# Nanobody variants against 5-hydroxyisourate hydrolase

Target, 5-hydroxyisourate hydrolase: MASGMRSPITSHVLDAQRGQPAQGVRVELKRENPSTQSWDFVSTDTTNKDGRAVALLPPGSQVEPGLYVMRFYTQAYFTELDQKSFYPFVEVHFCVDQPSDHYHIPLLLSSHSYTTYRGS

Starting nanobody, numbered sequentially rather than by an antibody scheme: EVQLVESGGGLVQAGGSLRLSCAASGFTVSNYWIGWYRQAPGKQRVVVASIDKGGSTHYPDSVKGRFTISRDNAKNTVYLQMNSLKPEDTAVYYCAKIGEESDQEFHWGQGTQVTVSS

Backbone model:
């Protein structure tokens, strides 16, 4: 697919219970500091009407290689819908080794399960 | 072209059974997450059964024990067996798949009407 400049790290959250994008999921991105082995805050975003987090990093920027974690605040999402979630949040760890690549972290979400894989 | 075509809906008495079919083309059903959804008039669409690539199934409490999702890989078809039907099961039923990789969207059939009379 042809693309313009975009954040080098993106996400897409789908609500499997309702069969629609999951709008309003807060997403937090952190990177492991290899010197201290602590997690440094990188950015935060909230999924839009299409369920996409597109503003995690500046469009066209390069990504520092390393270990990352993306936290999805899924319980808050379900709470707004008067539902309980089995999960307080979901965290997906992933590796970045090519600074010029795009990294897409999708989440298929329900109150009782989730699925992720590397997207493009 | 990805297509999903539902069939098997109709009018049935309470306590009865129906089997819905979702015939797929343009993809192999066993490679994807497939769900059955329903939408009653004035209500939001909700999942009633799902089956993942590994064959694991899930059902909400409202239909658990009454509905069964299955697939026939030779016919590239997913089924919803609905037993002990109740008037509240009246809805349009849709099957859906979710794409992977660059196509992470729900893909829907046209739906089939199920009407359960009391």
């Amino acid at each position: 697919m042809a693309s313009g400049m975009r954040s080098p790290i993106t996400s897409h959250v789908l609500d499997a219970q309702r069969g629609q994008p999951a709008q309003g999921v807060r997403v937090e991105l952190k990177r492991e500091n290899p010197s201290t082995q602590s997690w440094d805050f990188v950015s935060t975003d909230t999924t839009n009407k299409d369920g996409r987090a597109v503003a995690l990093l500046p469009p066209g920027s390069q990504v520092e290689p390393g270990l990352y974690v993306m936290r999805f605040y899924t319980q808050a999402y379900f709470t707004e819908l008067d539902q309980k979630s089995f999960y307080p949040f979901v965290e997906v760890h992933f590796c970045v080794d090519q600074p010029s690549d795009h990294y897409h972290i999708p989440l298929l979400l329900s109150s009782h399960s989730y699925t992720t894989y590397r997207g493009s | 072209e990805v297509q999903l075509v539902e069939s098997g809906g109709g009018l049935v008495q309470a306590g009865g059974s129906l089997r819905l079919s979702c015939a797929a083309s343009g993809f192999t059903v066993s490679n994807y997450w497939i769900g059955w959804y329903r939408q009653a008039p004035g209500k939001q669409r909700v999942v009633v059964a799902s089956i993942d690539k590994g064959g694991s199934t899930h059902y909400p409490d409202s239909v658990k024990g009454r509905f069964t999702i299955s697939r026939d890989n030779a016919k590239n078809t997913v089924y919803l067996q609905m037993n002990s039907l109740k008037p509240e099961d009246t809805a349009v039923y849709y099957c859906a798949k979710i794409g992977e990789e660059s196509d992470q969207e729900f893909h829907w059939g046209q739906g089939t009407q199920v009407t359960v009379s009391s």

All structures, and all verdicts on whether a mutation helps, harms or leaves binding unchanged, are computed rather than measured.

Round 1. S102V+Q104L, both in CDR3, gives a better predicted binder than the start and is carried forward. Binder Q104 hydrogen-bonds to target H12 and H104, whereas leucine lies against target L14, P106, L107, L108 and Y117, with a backbone hydrogen bond to Y117. Position 102 still bonds to target S120, now backbone to backbone, while binder E100 gains a backbone bond to target Y117 and binder D103 engages target H12. Covering a hydrophobic patch plausibly helps, but this round does not separate the mutations.

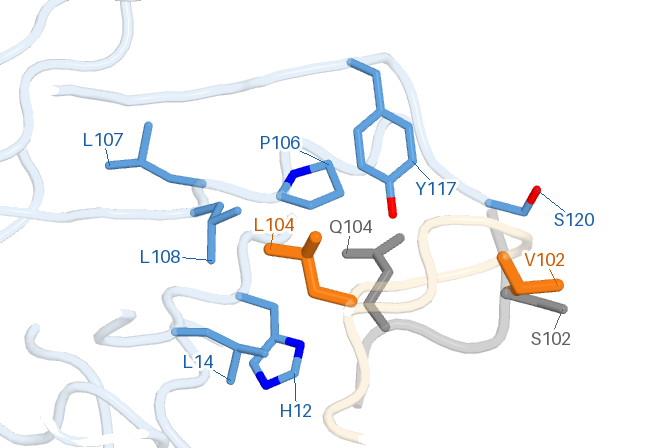
S102V+Q104L near target L14, Y117 and S120, with old side chains gray, new ones orange and target residues blue. Throughout, dashed lines are the polar contacts of just the one model drawn; a bond that most other predictions lack is treated as absent in the text.

Round 2. E101I+D103M in CDR3 makes a far poorer predicted binder than the best design so far. Binder E101 only grazes target Y117, but D103 hydrogen-bonds to target H12 and H104 and forms a salt bridge with target R52. The variant cannot be placed reliably; losing the aspartate's polar network is a likely contributor.

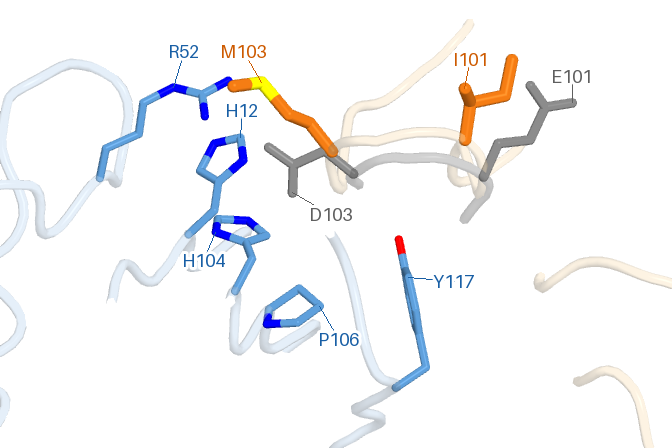
E101I+D103M with target H12, R52, H104 and Y117.

Round 3. L104Q restores the starting glutamine, and the result is a poorer predicted binder. Glutamine contacts target H12 and P106 but gives up the leucine's packing on target L14, L107, L108 and Y117. Binder E100 and V102 also lose their backbone bonds to target Y117 and S120. Since V102 is retained, this comparison isolates the leucine's benefit.

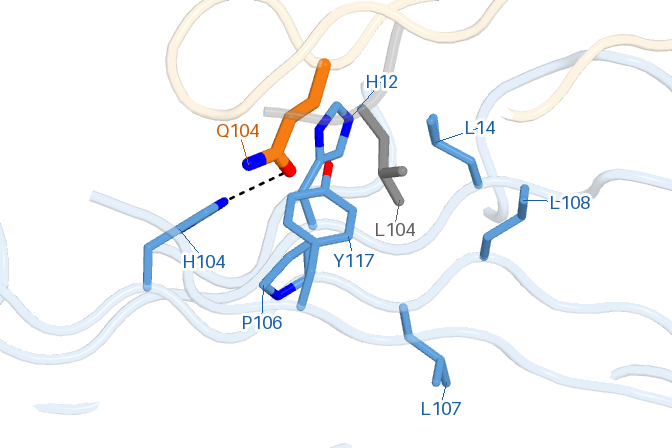
L104Q beside target H12, L14, P106 and Y117.

Round 4. With E100R+L104V in CDR3, the nanobody is a much poorer predicted binder. No dependable pose emerges. The pair reverses a charge beside target Y117 and shortens the side chain covering the target's hydrophobic patch, and either change could be responsible.

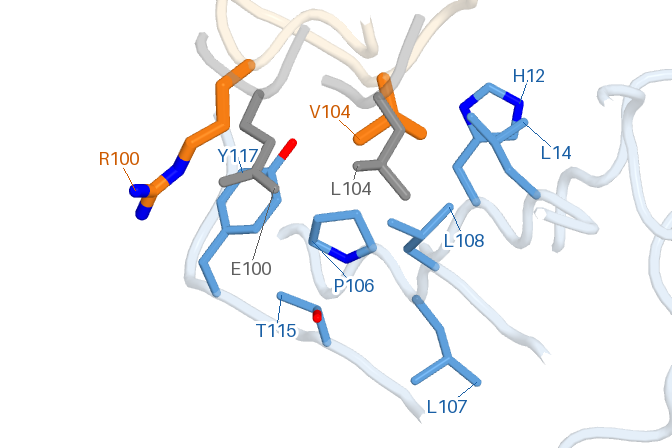
E100R+L104V with target L14, L108, T115 and Y117.

Round 5. H58Y+F106S, spanning CDR2 and CDR3, yields a far poorer predicted binder. In the best design so far, binder H58 hydrogen-bonds to target H112, and binder F106 rests on target L14, G19 and Q20. Serine would offer little of that ring's nonpolar surface, but the variant's placement is uncertain and the two effects cannot be told apart here.

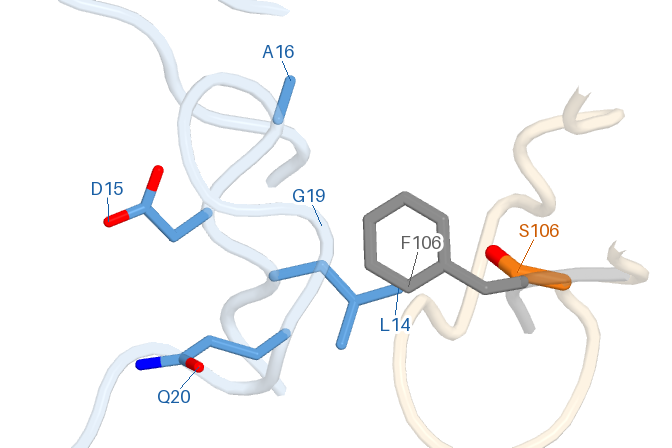
F106S near target L14, G19 and Q20, with the variant laid onto the earlier design's pose.

Round 6. D103H alone produces a far poorer predicted binder. Histidine removes the negative charge facing target R52 and brings a bulkier ring toward target H12 and H104. Both lost charge pairing and crowding are plausible, although there is no trustworthy pose in which to check them.

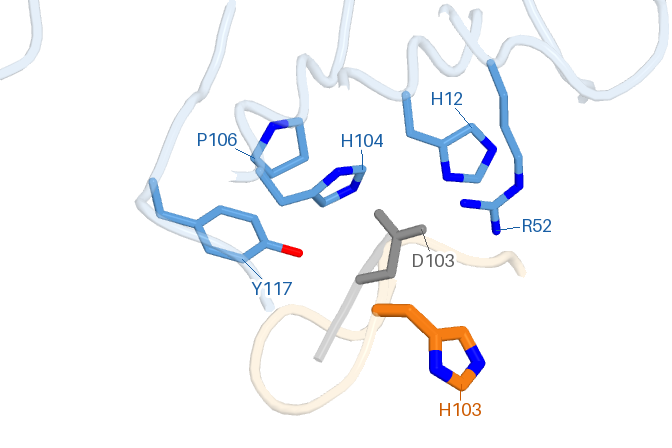
D103H among target H12, R52 and H104.

Round 7. The CDR3 pair D103Y+F106Y is a much poorer predicted binder. It replaces the partner of target R52 with a large neutral ring and adds a hydroxyl near target L14, G19 and Q20. Its binding mode is unresolved. Round 6 suggests that losing the aspartate could suffice, so little can be concluded here about position 106.

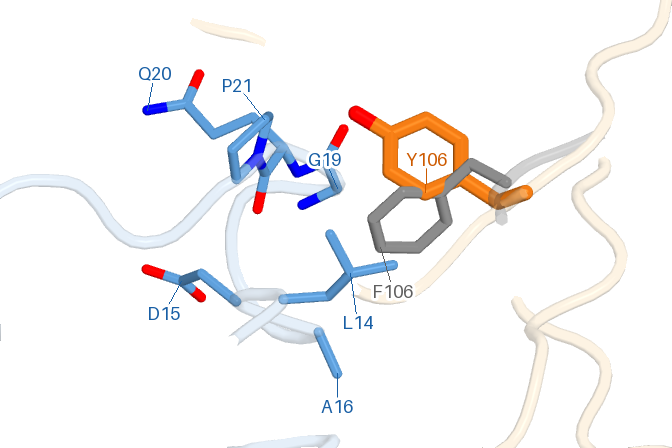
F106Y near target L14, G19 and Q20, with the variant superimposed on the earlier design's pose.

Round 8. A far poorer predicted binder results from E105T+F106P in CDR3. Binder E105 makes only glancing contact with target L14, so suspicion falls more on the proline, which removes an aromatic ring and restricts the backbone. This remains an inference, as the complex is not modelled with confidence.

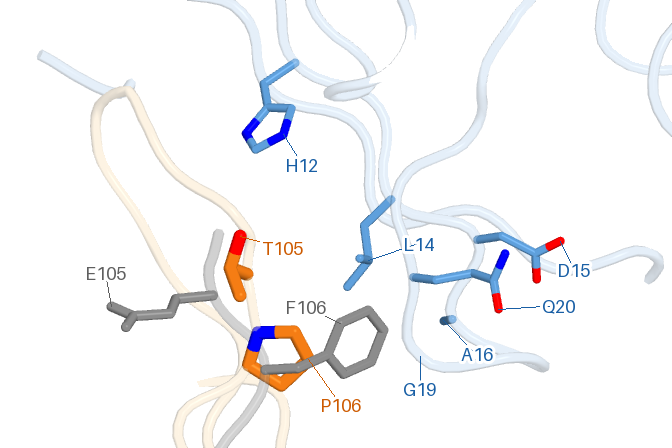
E105T+F106P with target H12, L14, G19 and Q20.

Round 9. H58Y by itself gives a poorer predicted binder. Tyrosine still lies against target H112 but lacks the histidine's hydrogen bond, and a new bond from framework Q44 to target R18 does not make up the difference. The smaller imidazole probably places a polar atom where H112 can use it.

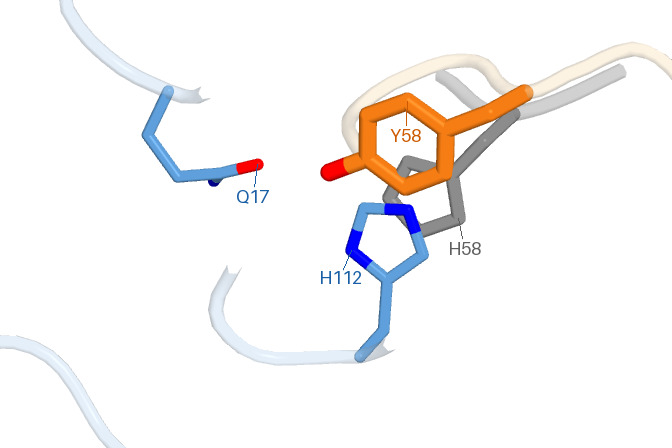
H58Y beside target Q17 and H112.

Round 10. E100D+F106Y makes the nanobody a far poorer predicted binder. Aspartate keeps the charge at position 100 but shortens the side chain lying against target Y117, while tyrosine makes the ring at 106 more polar. Without a reliable pose, contacts cannot show which matters more.

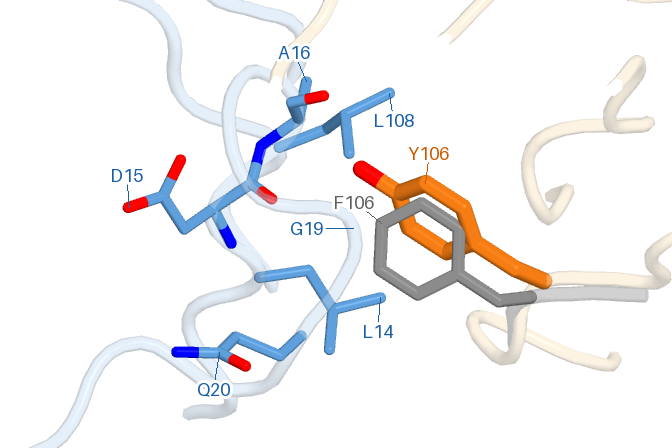
F106Y with target L14, D15, G19 and Q20.

Round 11. Combining I98W+L104A in CDR3 leads to a much poorer predicted binder. Both original residues touch target L108. Tryptophan may crowd that surface and alanine may leave the adjoining patch uncovered, but the variant has no convincing pose to support either explanation.

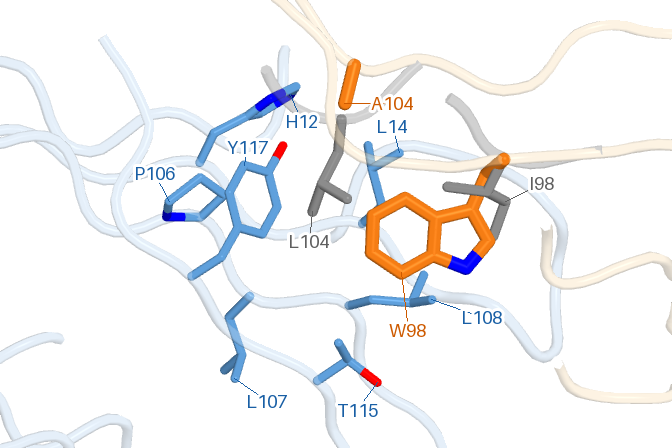
I98W+L104A near target L14, L108 and Y117, with the variant laid onto the earlier design's pose.

Round 12. I98V gives a better predicted binder and joins V102 and L104 in the best design so far. Valine is one carbon smaller than isoleucine, similarly branched and hydrophobic, and sits against the same target residue, L108. The contacts do not explain the gain.

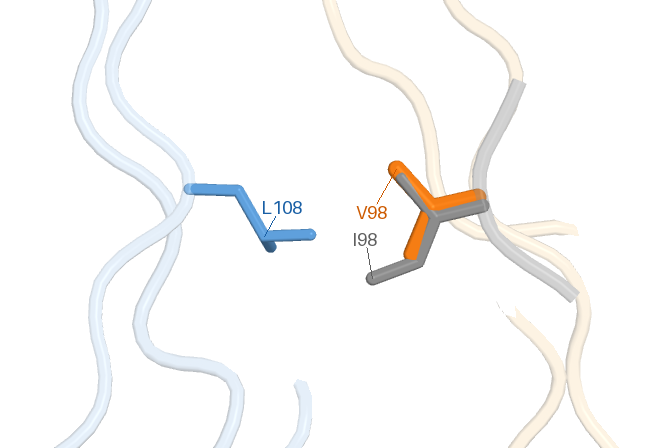
I98V beside target L108.

Round 13. L104Q, now made alongside V98, is a far poorer predicted binder. Glutamine trades the leucine's hydrophobic packing for hydrogen bonds to target H12 and H104. Meanwhile, binder E100, V102 and D103 lose their bonds to target Y117, S120 and H12, respectively. New packing by binder V98 and E101 does not compensate. As in round 3, leucine appears to support the fit of the surrounding loop.

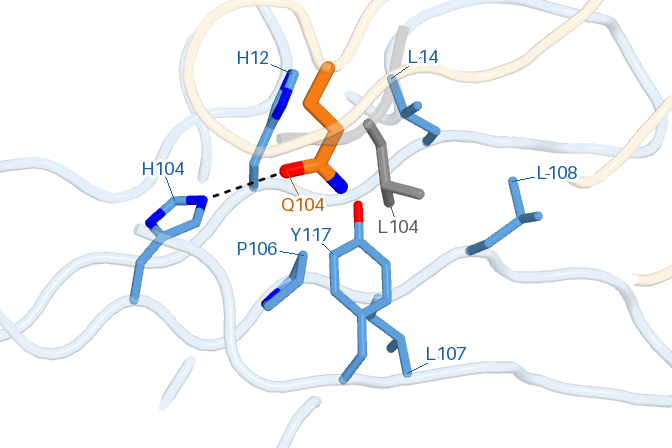
L104Q with target H12, L14, H104 and Y117.

Round 14. With D103Q, the design becomes a poorer predicted binder. Glutamine hydrogen-bonds to target R52, but the salt bridge and the contacts with target H12 and H104 disappear. Backbone bonds from binder E100, V102 and L104 also go, although binder E101 gains one to target Y117. Together with D103H, this suggests that the site prefers a short, negatively charged side chain to a merely polar one.

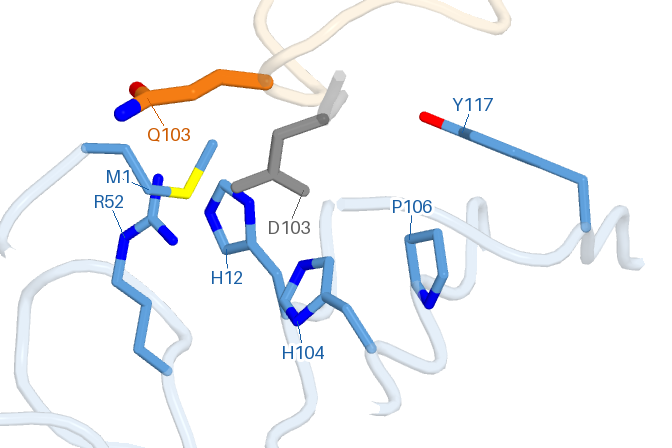
D103Q near target H12, R52, H104 and Y117.

Round 15. L104W yields a poorer predicted binder. Tryptophan covers the same target residues as leucine and adds packing and a hydrogen bond at target H12, while binder F106 gains contact with target D15 and A16. However, binder E100, V102 and D103 lose their bonds to target Y117, S120 and H12. The larger ring seems to occupy the patch at the expense of its neighbors' alignment.

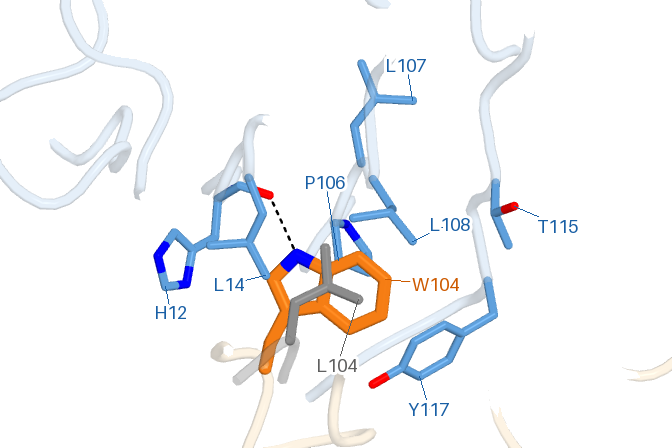
L104W among target H12, L14, P106, L108 and Y117.

Round 16. F106Y on its own is a far poorer predicted binder. The ring keeps its contacts with target L14, G19 and Q20 and adds a hydrogen bond to the backbone of target D15, so the contacts do not account for the drop. Stripping water from the hydroxyl may cost more than the bond returns. This mutation could also have contributed in rounds 7 and 10.

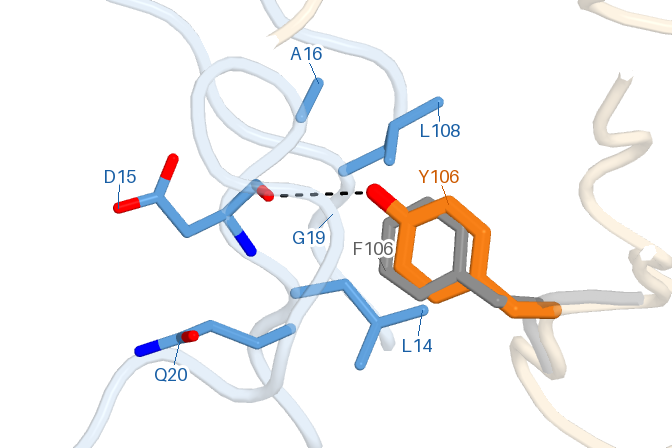
F106Y beside target L14, D15, G19 and Q20.

Round 17. V102R produces a better predicted binder and is kept. Arginine preserves the valine's main-chain hydrogen bond to the backbone of target S120 and adds no contact that explains the improvement. A charged side chain may simply suit a position that binds through its backbone.

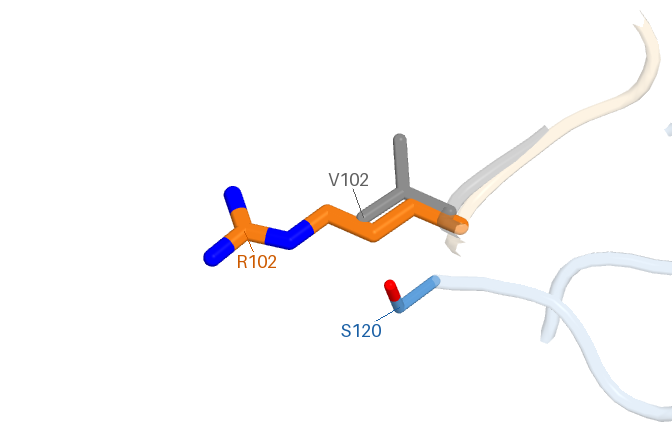
V102R beside target S120.

The best design overall carries I98V+S102R+Q104L relative to the start. It is a far better predicted binder than the starting nanobody, and its interface is modelled with confidence.

Final sequence: EVQLVESGGGLVQAGGSLRLSCAASGFTVSNYWIGWYRQAPGKQRVVVASIDKGGSTHYPDSVKGRFTISRDNAKNTVYLQMNSLKPEDTAVYYCAKVGEERDLEFHWGQGTQVTVSS

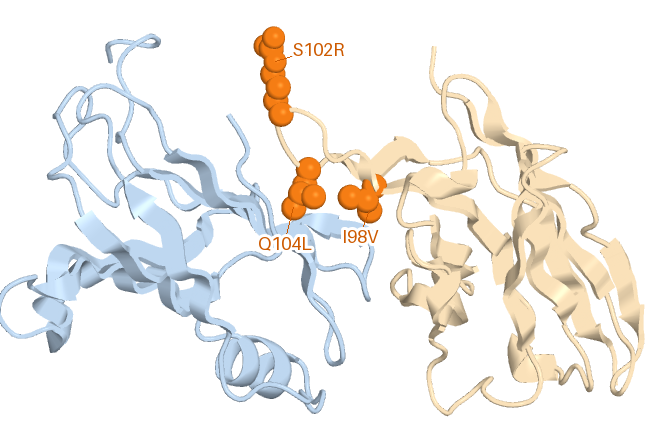
The final complex, with the target pale blue, the binder pale orange and side chains that differ from the start as orange spheres.

Against this target, the predictions favor a CDR3 that combines closely fitted hydrophobic side chains with a well-placed acid. Binder position 104 does best with leucine, covering target L14, P106, L107, L108 and Y117. Position 103 favors aspartate, facing target R52, H12 and H104, and position 106 favors phenylalanine over target L14, G19 and Q20. Valine is preferred to isoleucine at 98, and arginine to valine at 102, for reasons the contacts leave open. In CDR2, histidine at 58 supplies a hydrogen bond to target H112. Binder W33, Y37, V47 and W108 complete the interface, mainly along target A16 to G19, but alternatives there are untested.

The predictions disfavor removing the charge at 103, putting glutamine or tryptophan at 104, and placing tyrosine at 58 or 106. They also caution against pursuing extra contacts at the expense of the backbone hydrogen bonds that tie CDR3 to target Y117 and S120.